A binder for this site had to cover exposed aromatic rings while accommodating the charged and polar groups around them. The target was a bacterial tyrosine specific protein phosphatases domain-containing protein, and the binder was a nanobody, numbered here sequentially. All structures and binding effects were computed, not measured.

Target sequence: MNGDKDLSLRWLIPEKIAASHLPSEEDLKEWKRLGINSIVNLLDGWHGKTVAKWERFYGFKVLHVEIEDMSVPTFDELLYIVRWIKSEIEAKRKIIVHCYAGIGRTGTILTAYLLLNGKSLNQALNMAKKIGSLPQSFSQLKMLESLEKMIIEGKVEL

Starting nanobody: QVQLVESGGGLVQPGGSLRLSCAASGSISRFQLVGWYRQAPGEQRESVASMAGGTVTLYADSVKGRFTISRDNAKNTVALQMNSLKPEDTAVYYCHAIIVSRGQVYNYWGQGTQVTVSS

Predicted structure:
């Protein structure tokens, strides 16, 4: 990307939603220049709380939902995150989703977003793979399989 | 490879002060996220203080108003000023840093420094 320096942003859907690793100060400044207003921060623990406070200090609107590494949110948290993302996009805001590495937890949320917007699990996983943000654990994949089943059965929708 | 080395621990009487320092070895130039943790015998490691980007801090309720985290960018160090020390502050204190370099996230822990608050 930027001269082989791994910039944090990997766009799942251009101008709408991107994945990132833990931002640096330079990342936050660049996100502001790009007109990005909204962050989903998935970091757990105390460093996660500190980073969320830091992101808000820079003027971002932050949804902070703590998910342990290699783990999953509850289904209620997952749906809340995806509905929040949908609401931000409908308001014409660009969203970044991140954890520490921007891979497993981030990929789980992004895949869930795609499922709830009409993609099959295979399609959603392929899109997540292309940006390098694929779910990493059995529990993450299992949750997404369960979500797809619930969507097909008409038990959940946005 | 980065190593974190804590210093400044020791024995102090209740009400006393200590200043812990955490120095990075190697080629580190900046910390994106730093923190101090502590662990008393038989207990789990707990968060004490953290700092993001040199501007935003968070403190455990048990140390708020008594401890101050800071960084010295010229020396590439992070400090924890501990005032009004109490026996319950007795623990091994660990420095933790998260560094983003070339798009990768690295976690580093120090070896720890003993702080003992006792008469």
């Amino acid at each position: 990307m930027n001269g082989d320096k791994d910039l944090s942003l990997r766009w799942l859907i251009p101008e709408k939603i991107a994945a990132s690793h833990l931002p640096s100060e330079e990342d936050l400044k660049e996100w502001k220049r790009l007109g990005i207003n909204s962050i989903v921060n998935l970091l757990d623990g105390w460093h996660g709380k500190t980073v969320a406070k830091w992101e808000r200090f820079y003027g971002f609107k932050v949804l902070h939902v703590e998910i342990e590494d290699m783990s999953v949110p509850t289904f209620d948290e997952l749906l809340y995150i995806v509905r929040w993302i949908k609401s931000e996009i409908e308001a014409k805001r660009k969203i970044i989703v991140h954890c520490y590495a921007g891979i497993g937890r981030t990929g789980t949320i992004l895949t869930a977003y795609l499922l709830l917007n009409g993609k099959s699990l295979n399609q959603a996983l392929n899109m997540a793979k292309k940006i390098g943000s694929l779910p990493q654990s059995f529990s993450q994949l299992k949750m997404l399989e369960s979500l797809e089943k619930m969507i097909i059965e008409g038990k959940v929708e946005l | 490879q980065v190593q974190l080395v804590e210093s400044g621990g020791g024995l102090v009487q209740p009400g006393g002060s200590l200043r812990l320092s955490c120095a990075a070895s190697g080629s580190i130039s900046r910390f994106q996220l730093v923190g101090w943790y502590r662990q008393a015998p038989g207990e789990q490691r707990e968060s004490v203080a953290s700092m993001a980007g040199g501007t935003v801090t968070l403190y455990a309720d048990s140390v708020k108003g008594r401890f101050t985290i800071s960084r010295d960018n010229a020396k590439n160090t992070v400090a924890l000023q501990m005032n009004s020390l109490k026996p319950e502050d007795t623990a091994v204190y660990y420095c933790h840093a998260i560094i983003v370099s070339r798009g990768q996230v690295y976690n580093y822990w120090g070896q720890g420094t003993q702080v003992t608050v006792s008469s």

The first candidate was G103D, at a CDR3 glycine that grazed target D6 and H21. It was predicted to weaken binding. The aspartate only brushed target A101 and I103, so it probably brought a charge to the interface without a partner.

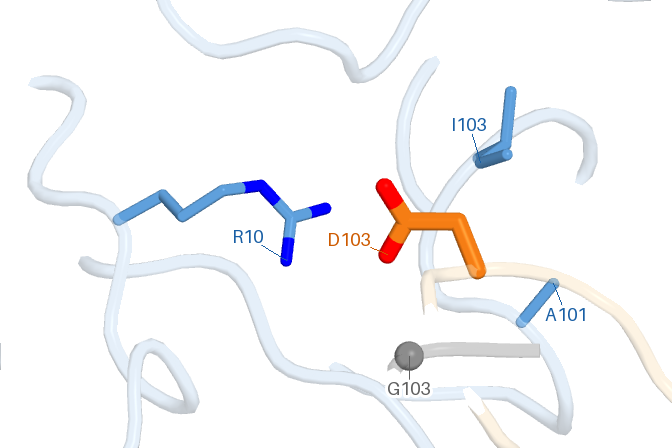
G103D near target R10, A101 and I103, with the old binder overlaid on the new pose (old side chain gray, new orange, target residues blue). Each close-up shows one of several predicted models, with close polar atoms joined by dashes; the text goes by what most predictions agree on, which may be fewer bonds.

R102Y replaced a CDR3 arginine that lay at the edge of target D6. The model expected essentially unaltered binding. The tyrosine's backbone hydrogen-bonded to that aspartate, apparently to little advantage, and the starting design remained the running best.

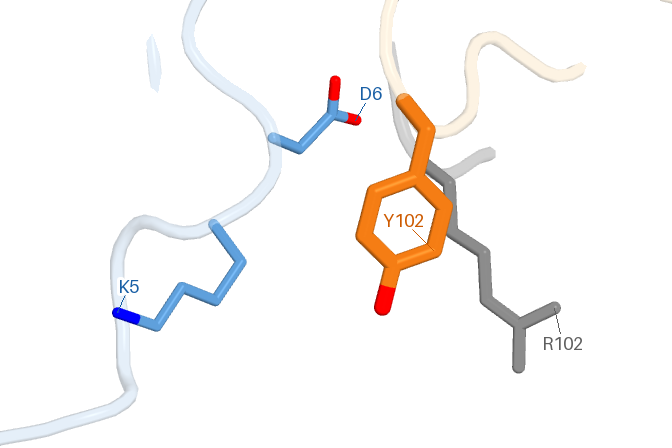
R102Y with target K5 and D6.

A52L and G103A came together, changing a CDR2 alanine that rested on target W54 and the lightly engaged CDR3 glycine. Predicted affinity fell sharply. The model could not place this variant reliably; crowding was plausible, but neither substitution could be blamed individually.

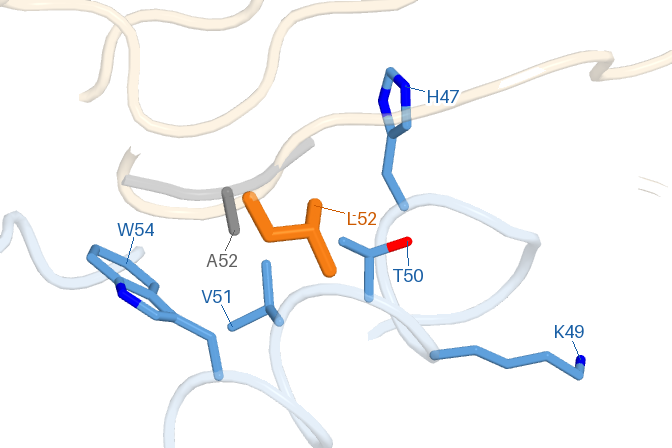
A52L, overlaid on the earlier pose, with target H47, K49, T50, V51 and W54.

S50D and I98D altered a CDR2 serine hydrogen-bonded to target T50 and a CDR3 isoleucine lying against target H47 and Y100. This candidate performed worse than the running best in the prediction. Binder D50 kept the hydrogen bond, while D98 formed one with target Y100 but left H47. Stripping water from the carboxylates may have cost more than these bonds repaid.

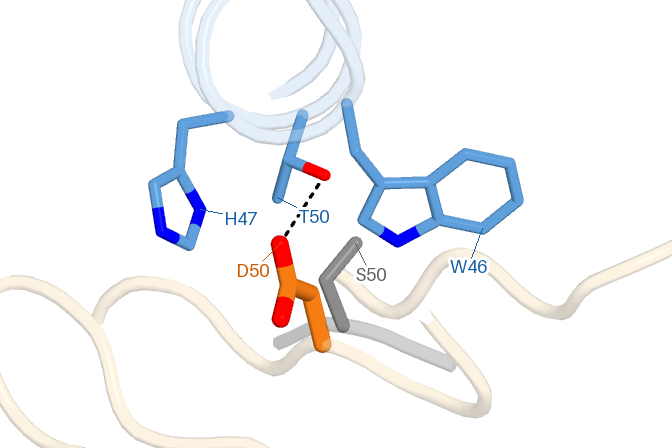
S50D with target W46, H47 and T50.

L33F and V56L enlarged a CDR1 leucine touching target H47, T50 and V51, and a CDR2 valine touching target K53, W54 and F57. The pair was computed to reduce affinity greatly. No dependable pose emerged, perhaps because one or both side chains no longer fitted against the target helix.

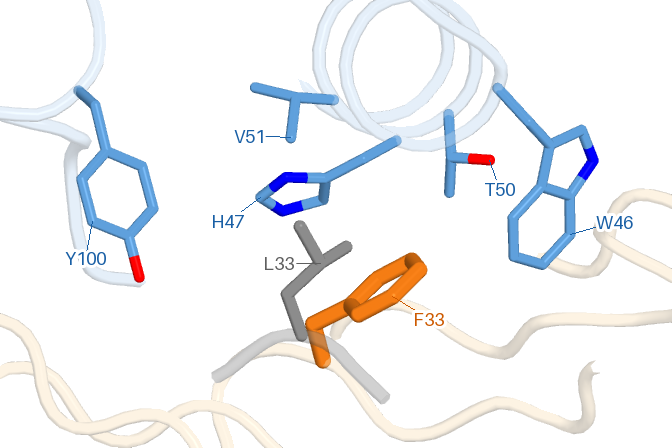
L33F with target W46, H47, T50, V51 and Y100.

Q32E put a charge on a CDR1 glutamine that leaned on target S24. It strengthened predicted binding and became the running best. The glutamate kept that contact, reached target W54 and hydrogen-bonded to the backbone of target E25. A carboxylate is a strong acceptor for a backbone NH, which likely explained the gain.

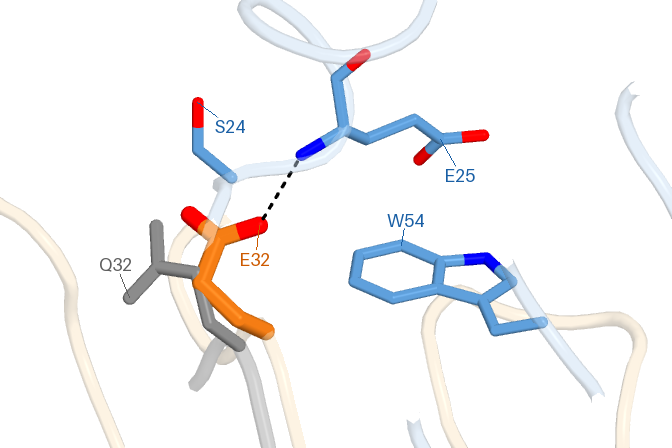
Q32E with target S24, E25 and W54.

In CDR2, G54S changed a residue with no lasting target contact, and T55R one that sat against target F57. The model expected improved binding, and both were carried forward. The serine stayed free, the arginine lay on target F57, and binder L33 gained target W54. Arginine suits aromatic faces, though the serine could also have helped by steadying the loop.

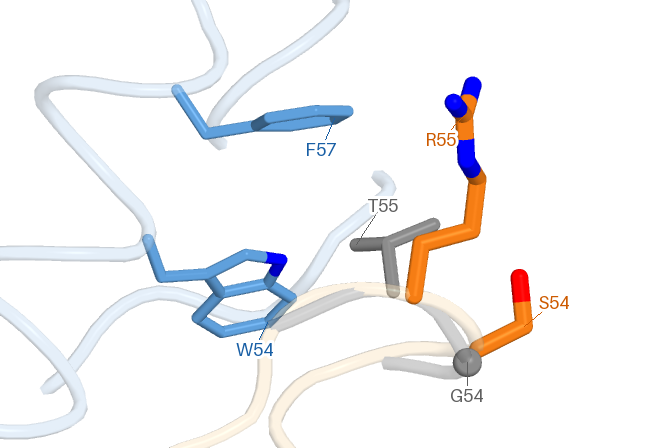
T55R and G54S with target W54 and F57.

A52L then appeared alone, again replacing the alanine against target W54. Introducing it drastically decreased predicted affinity. The complex could not be modelled with confidence, suggesting too little room for leucine beside the tryptophan. This substitution could by itself have accounted for the earlier result with G103A.

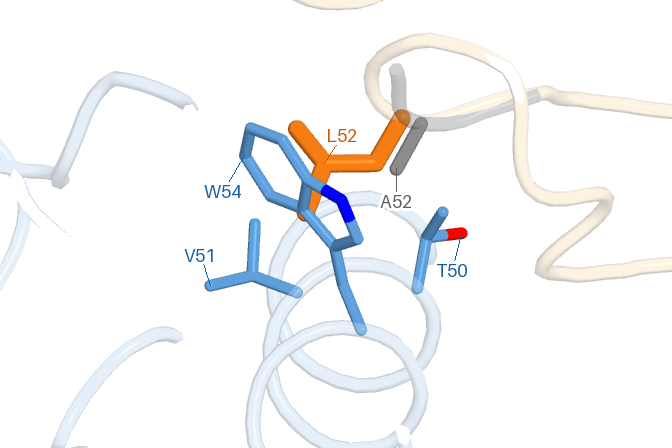
A52L, overlaid on the earlier pose, with target T50, V51 and W54.

E32Q reversed the substitution beside target S24, E25 and W54, while L58E changed a CDR2 leucine resting on target W46 and K49. The candidate was predicted to perform far worse than the running best. Binder E58 made a salt bridge with target K53, but Q32 lacked the backbone hydrogen bond and L33 slipped off target T50 and W54. The reversal probably contributed, leaving the share of L58E unknown.

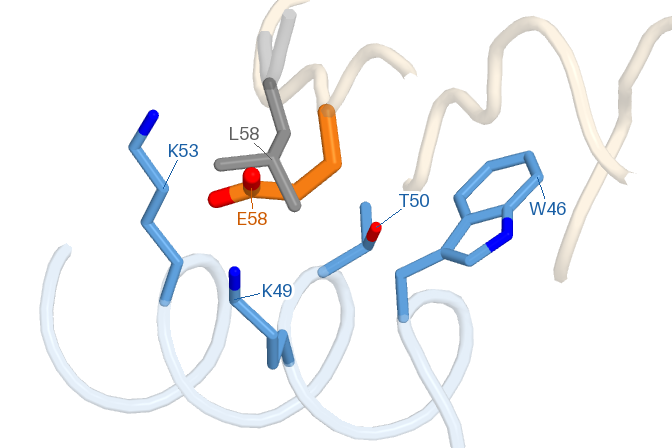
L58E with target W46, K49, T50 and K53.

V105I lengthened a CDR3 valine that sat on target Y100. Incorporating it reduced computed affinity. The isoleucine still met the tyrosine, but binder L33 lost target W54, so the extra carbon may have nudged the whole nanobody.

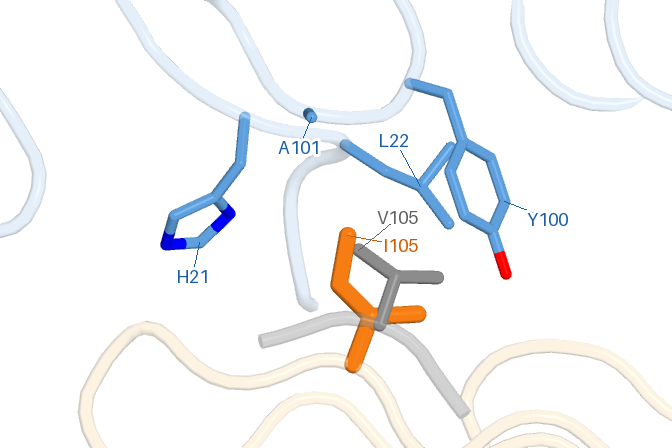
V105I with target H21, L22, Y100 and A101.

L33I reshaped the leucine that contacted target H47, T50, V51 and W54. It was predicted to strengthen binding and joined the running best. The isoleucine only skimmed target T50 and V51, while binder V105 gained target L22. These contacts did not readily explain the gain, although a side chain branching nearer the backbone may have let the surfaces settle together.

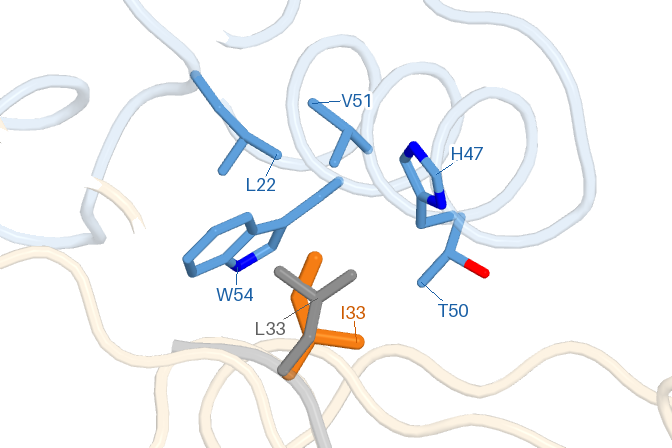
L33I with target L22, H47, T50, V51 and W54.

I98H exchanged the isoleucine on target H47 for a polar ring. The model expected about the same binding, and it was not kept. The histidine held that contact and both touched and hydrogen-bonded to target Y100, while binder I33 met target L22, V51 and W54. The cost of burying a polar group may have offset these additions.

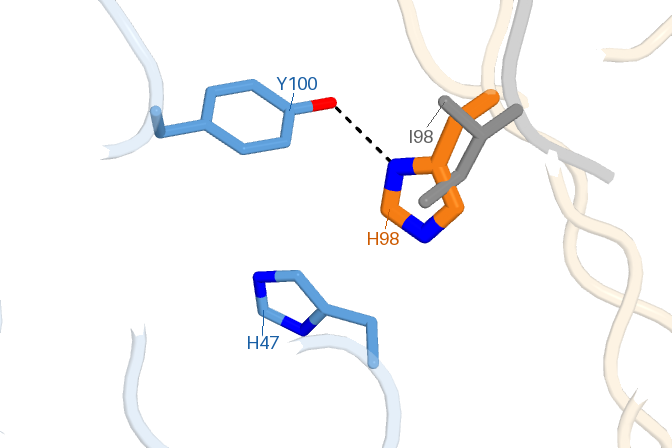
I98H with target H47 and Y100.

G103P and Y106P replaced CDR3 residues that grazed target H21 and Y100, respectively. Together they increased predicted affinity, and both were retained. The prolines remained peripheral, but binder I33 settled on target V51 and W54, and I98 regained target Y100. Proline restricts the backbone, so either or both may have held the loop in a suitable shape.

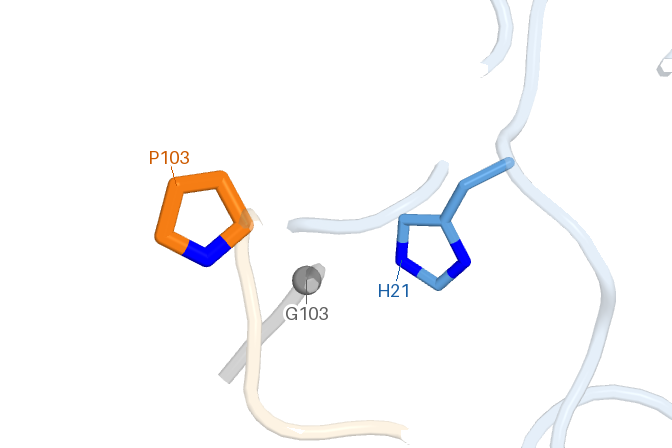
G103P with target H21.

A52G removed the methyl group facing target W54. In the prediction it performed far worse than the running best. Glycine made only glancing contact with target T50 and W54. Taken with A52L, this suggested a space sized for alanine, though glycine might also have loosened CDR2.

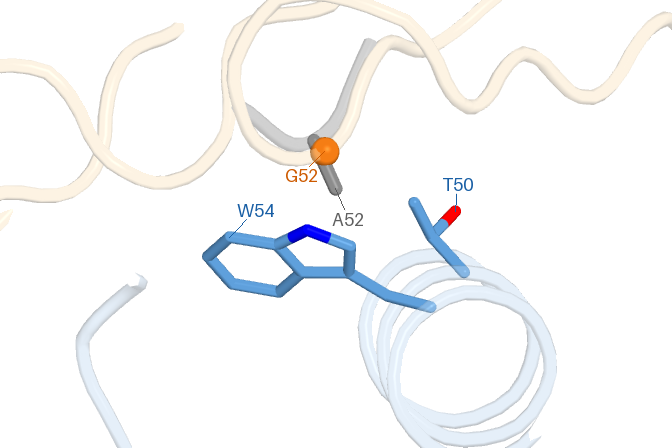
A52G with target T50 and W54.

R102G removed an arginine that by now touched target S8, hydrogen-bonded to S24 and formed a salt bridge with D27. Computed affinity dropped steeply. The model found no reliable pose, plausibly because those polar links were gone and the loop was more flexible. Tyrosine had been tolerated here before the arginine made these contacts.

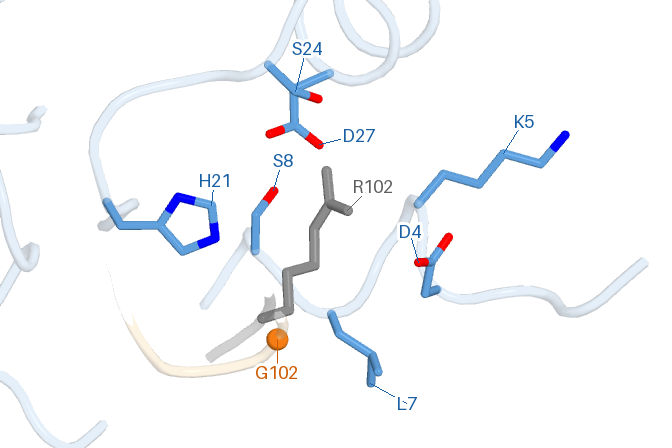
R102G, overlaid on the earlier pose, with target D4, K5, L7, S8, H21, S24 and D27.

E32H and L58K changed the glutamate bonded to the target's E25 backbone and the leucine on target W46 and K49. They were predicted to weaken binding severely. The pose was too uncertain to interpret. Losing the carboxylate or placing a lysine near target K49 and K53 could each have hurt.

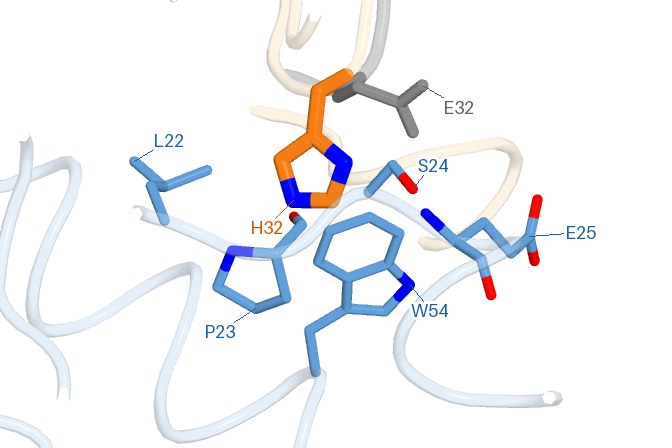
E32H, overlaid on the earlier pose, with target L22, P23, S24, E25 and W54.

E32W replaced the same glutamate, alongside Q104R at a CDR3 position with no persistent target contact. The model expected greatly diminished binding. The tryptophan spread over target L22, P23, S24 and W54 without the backbone hydrogen bond, and the new arginine found no steady partner. Broader packing seemed a poor trade for the carboxylate, although Q104R was never tested alone.

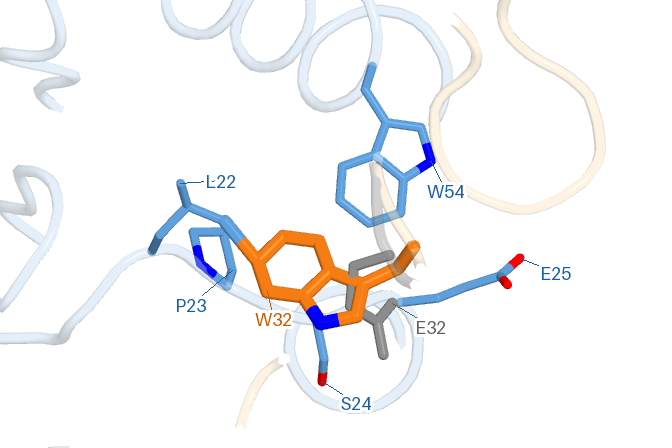
E32W with target L22, P23, S24, E25 and W54.

S50W replaced the serine that now hydrogen-bonded to target W46 and T50. Introducing it decreased predicted affinity. The ring lay against target W46, H47 and T50 but made neither bond. Together with the S50D candidate, this hinted that a small, neutral hydroxyl fitted better.

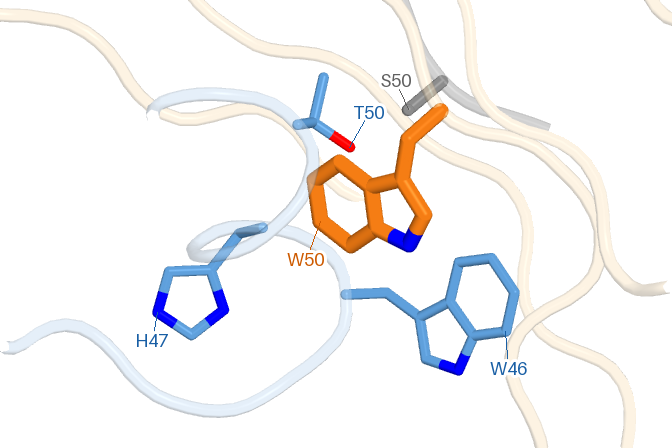
S50W with target W46, H47 and T50.

The best design overall carried Q32E, L33I, G54S, T55R, G103P and Y106P. It had a confidently modelled interface and was predicted to bind far better than the starting nanobody.

Final nanobody: QVQLVESGGGLVQPGGSLRLSCAASGSISRFEIVGWYRQAPGEQRESVASMAGSRVTLYADSVKGRFTISRDNAKNTVALQMNSLKPEDTAVYYCHAIIVSRPQVPNYWGQGTQVTVSS

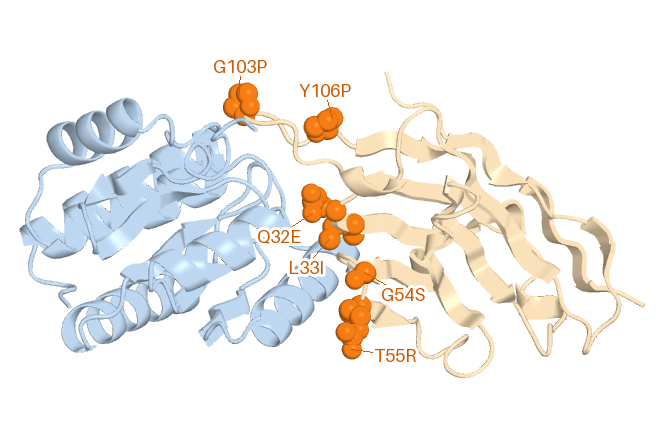
The whole final complex, with the target pale blue, the binder pale orange and side chains that differ from the start as orange spheres.

Along the target helix from W46 to F57, the predictions favored closely fitted side chains. On the binder, that meant isoleucine at 33, alanine at 52 against target W54, and serine at 50 for hydrogen bonds to target W46 and T50. Binder V56 and L58 completed this surface, though neither was changed alone, and R55 lay on target F57.

Around target S24, the predictions favored polar anchors: glutamate at binder position 32 for the target's E25 backbone, and arginine at 102 for target D27. Near target Y100, they favored valine at binder position 105 and accepted isoleucine or histidine at 98, in a CDR3 that benefited from the proline pair.

They disfavored extra bulk at binder positions 50, 52 and 105, glycine at 52 or 102, and aspartate at 103, and every candidate that gave up E32 fared much worse. A new salt bridge or wider packing did not secure a predicted gain when established hydrogen bonds were lost with it.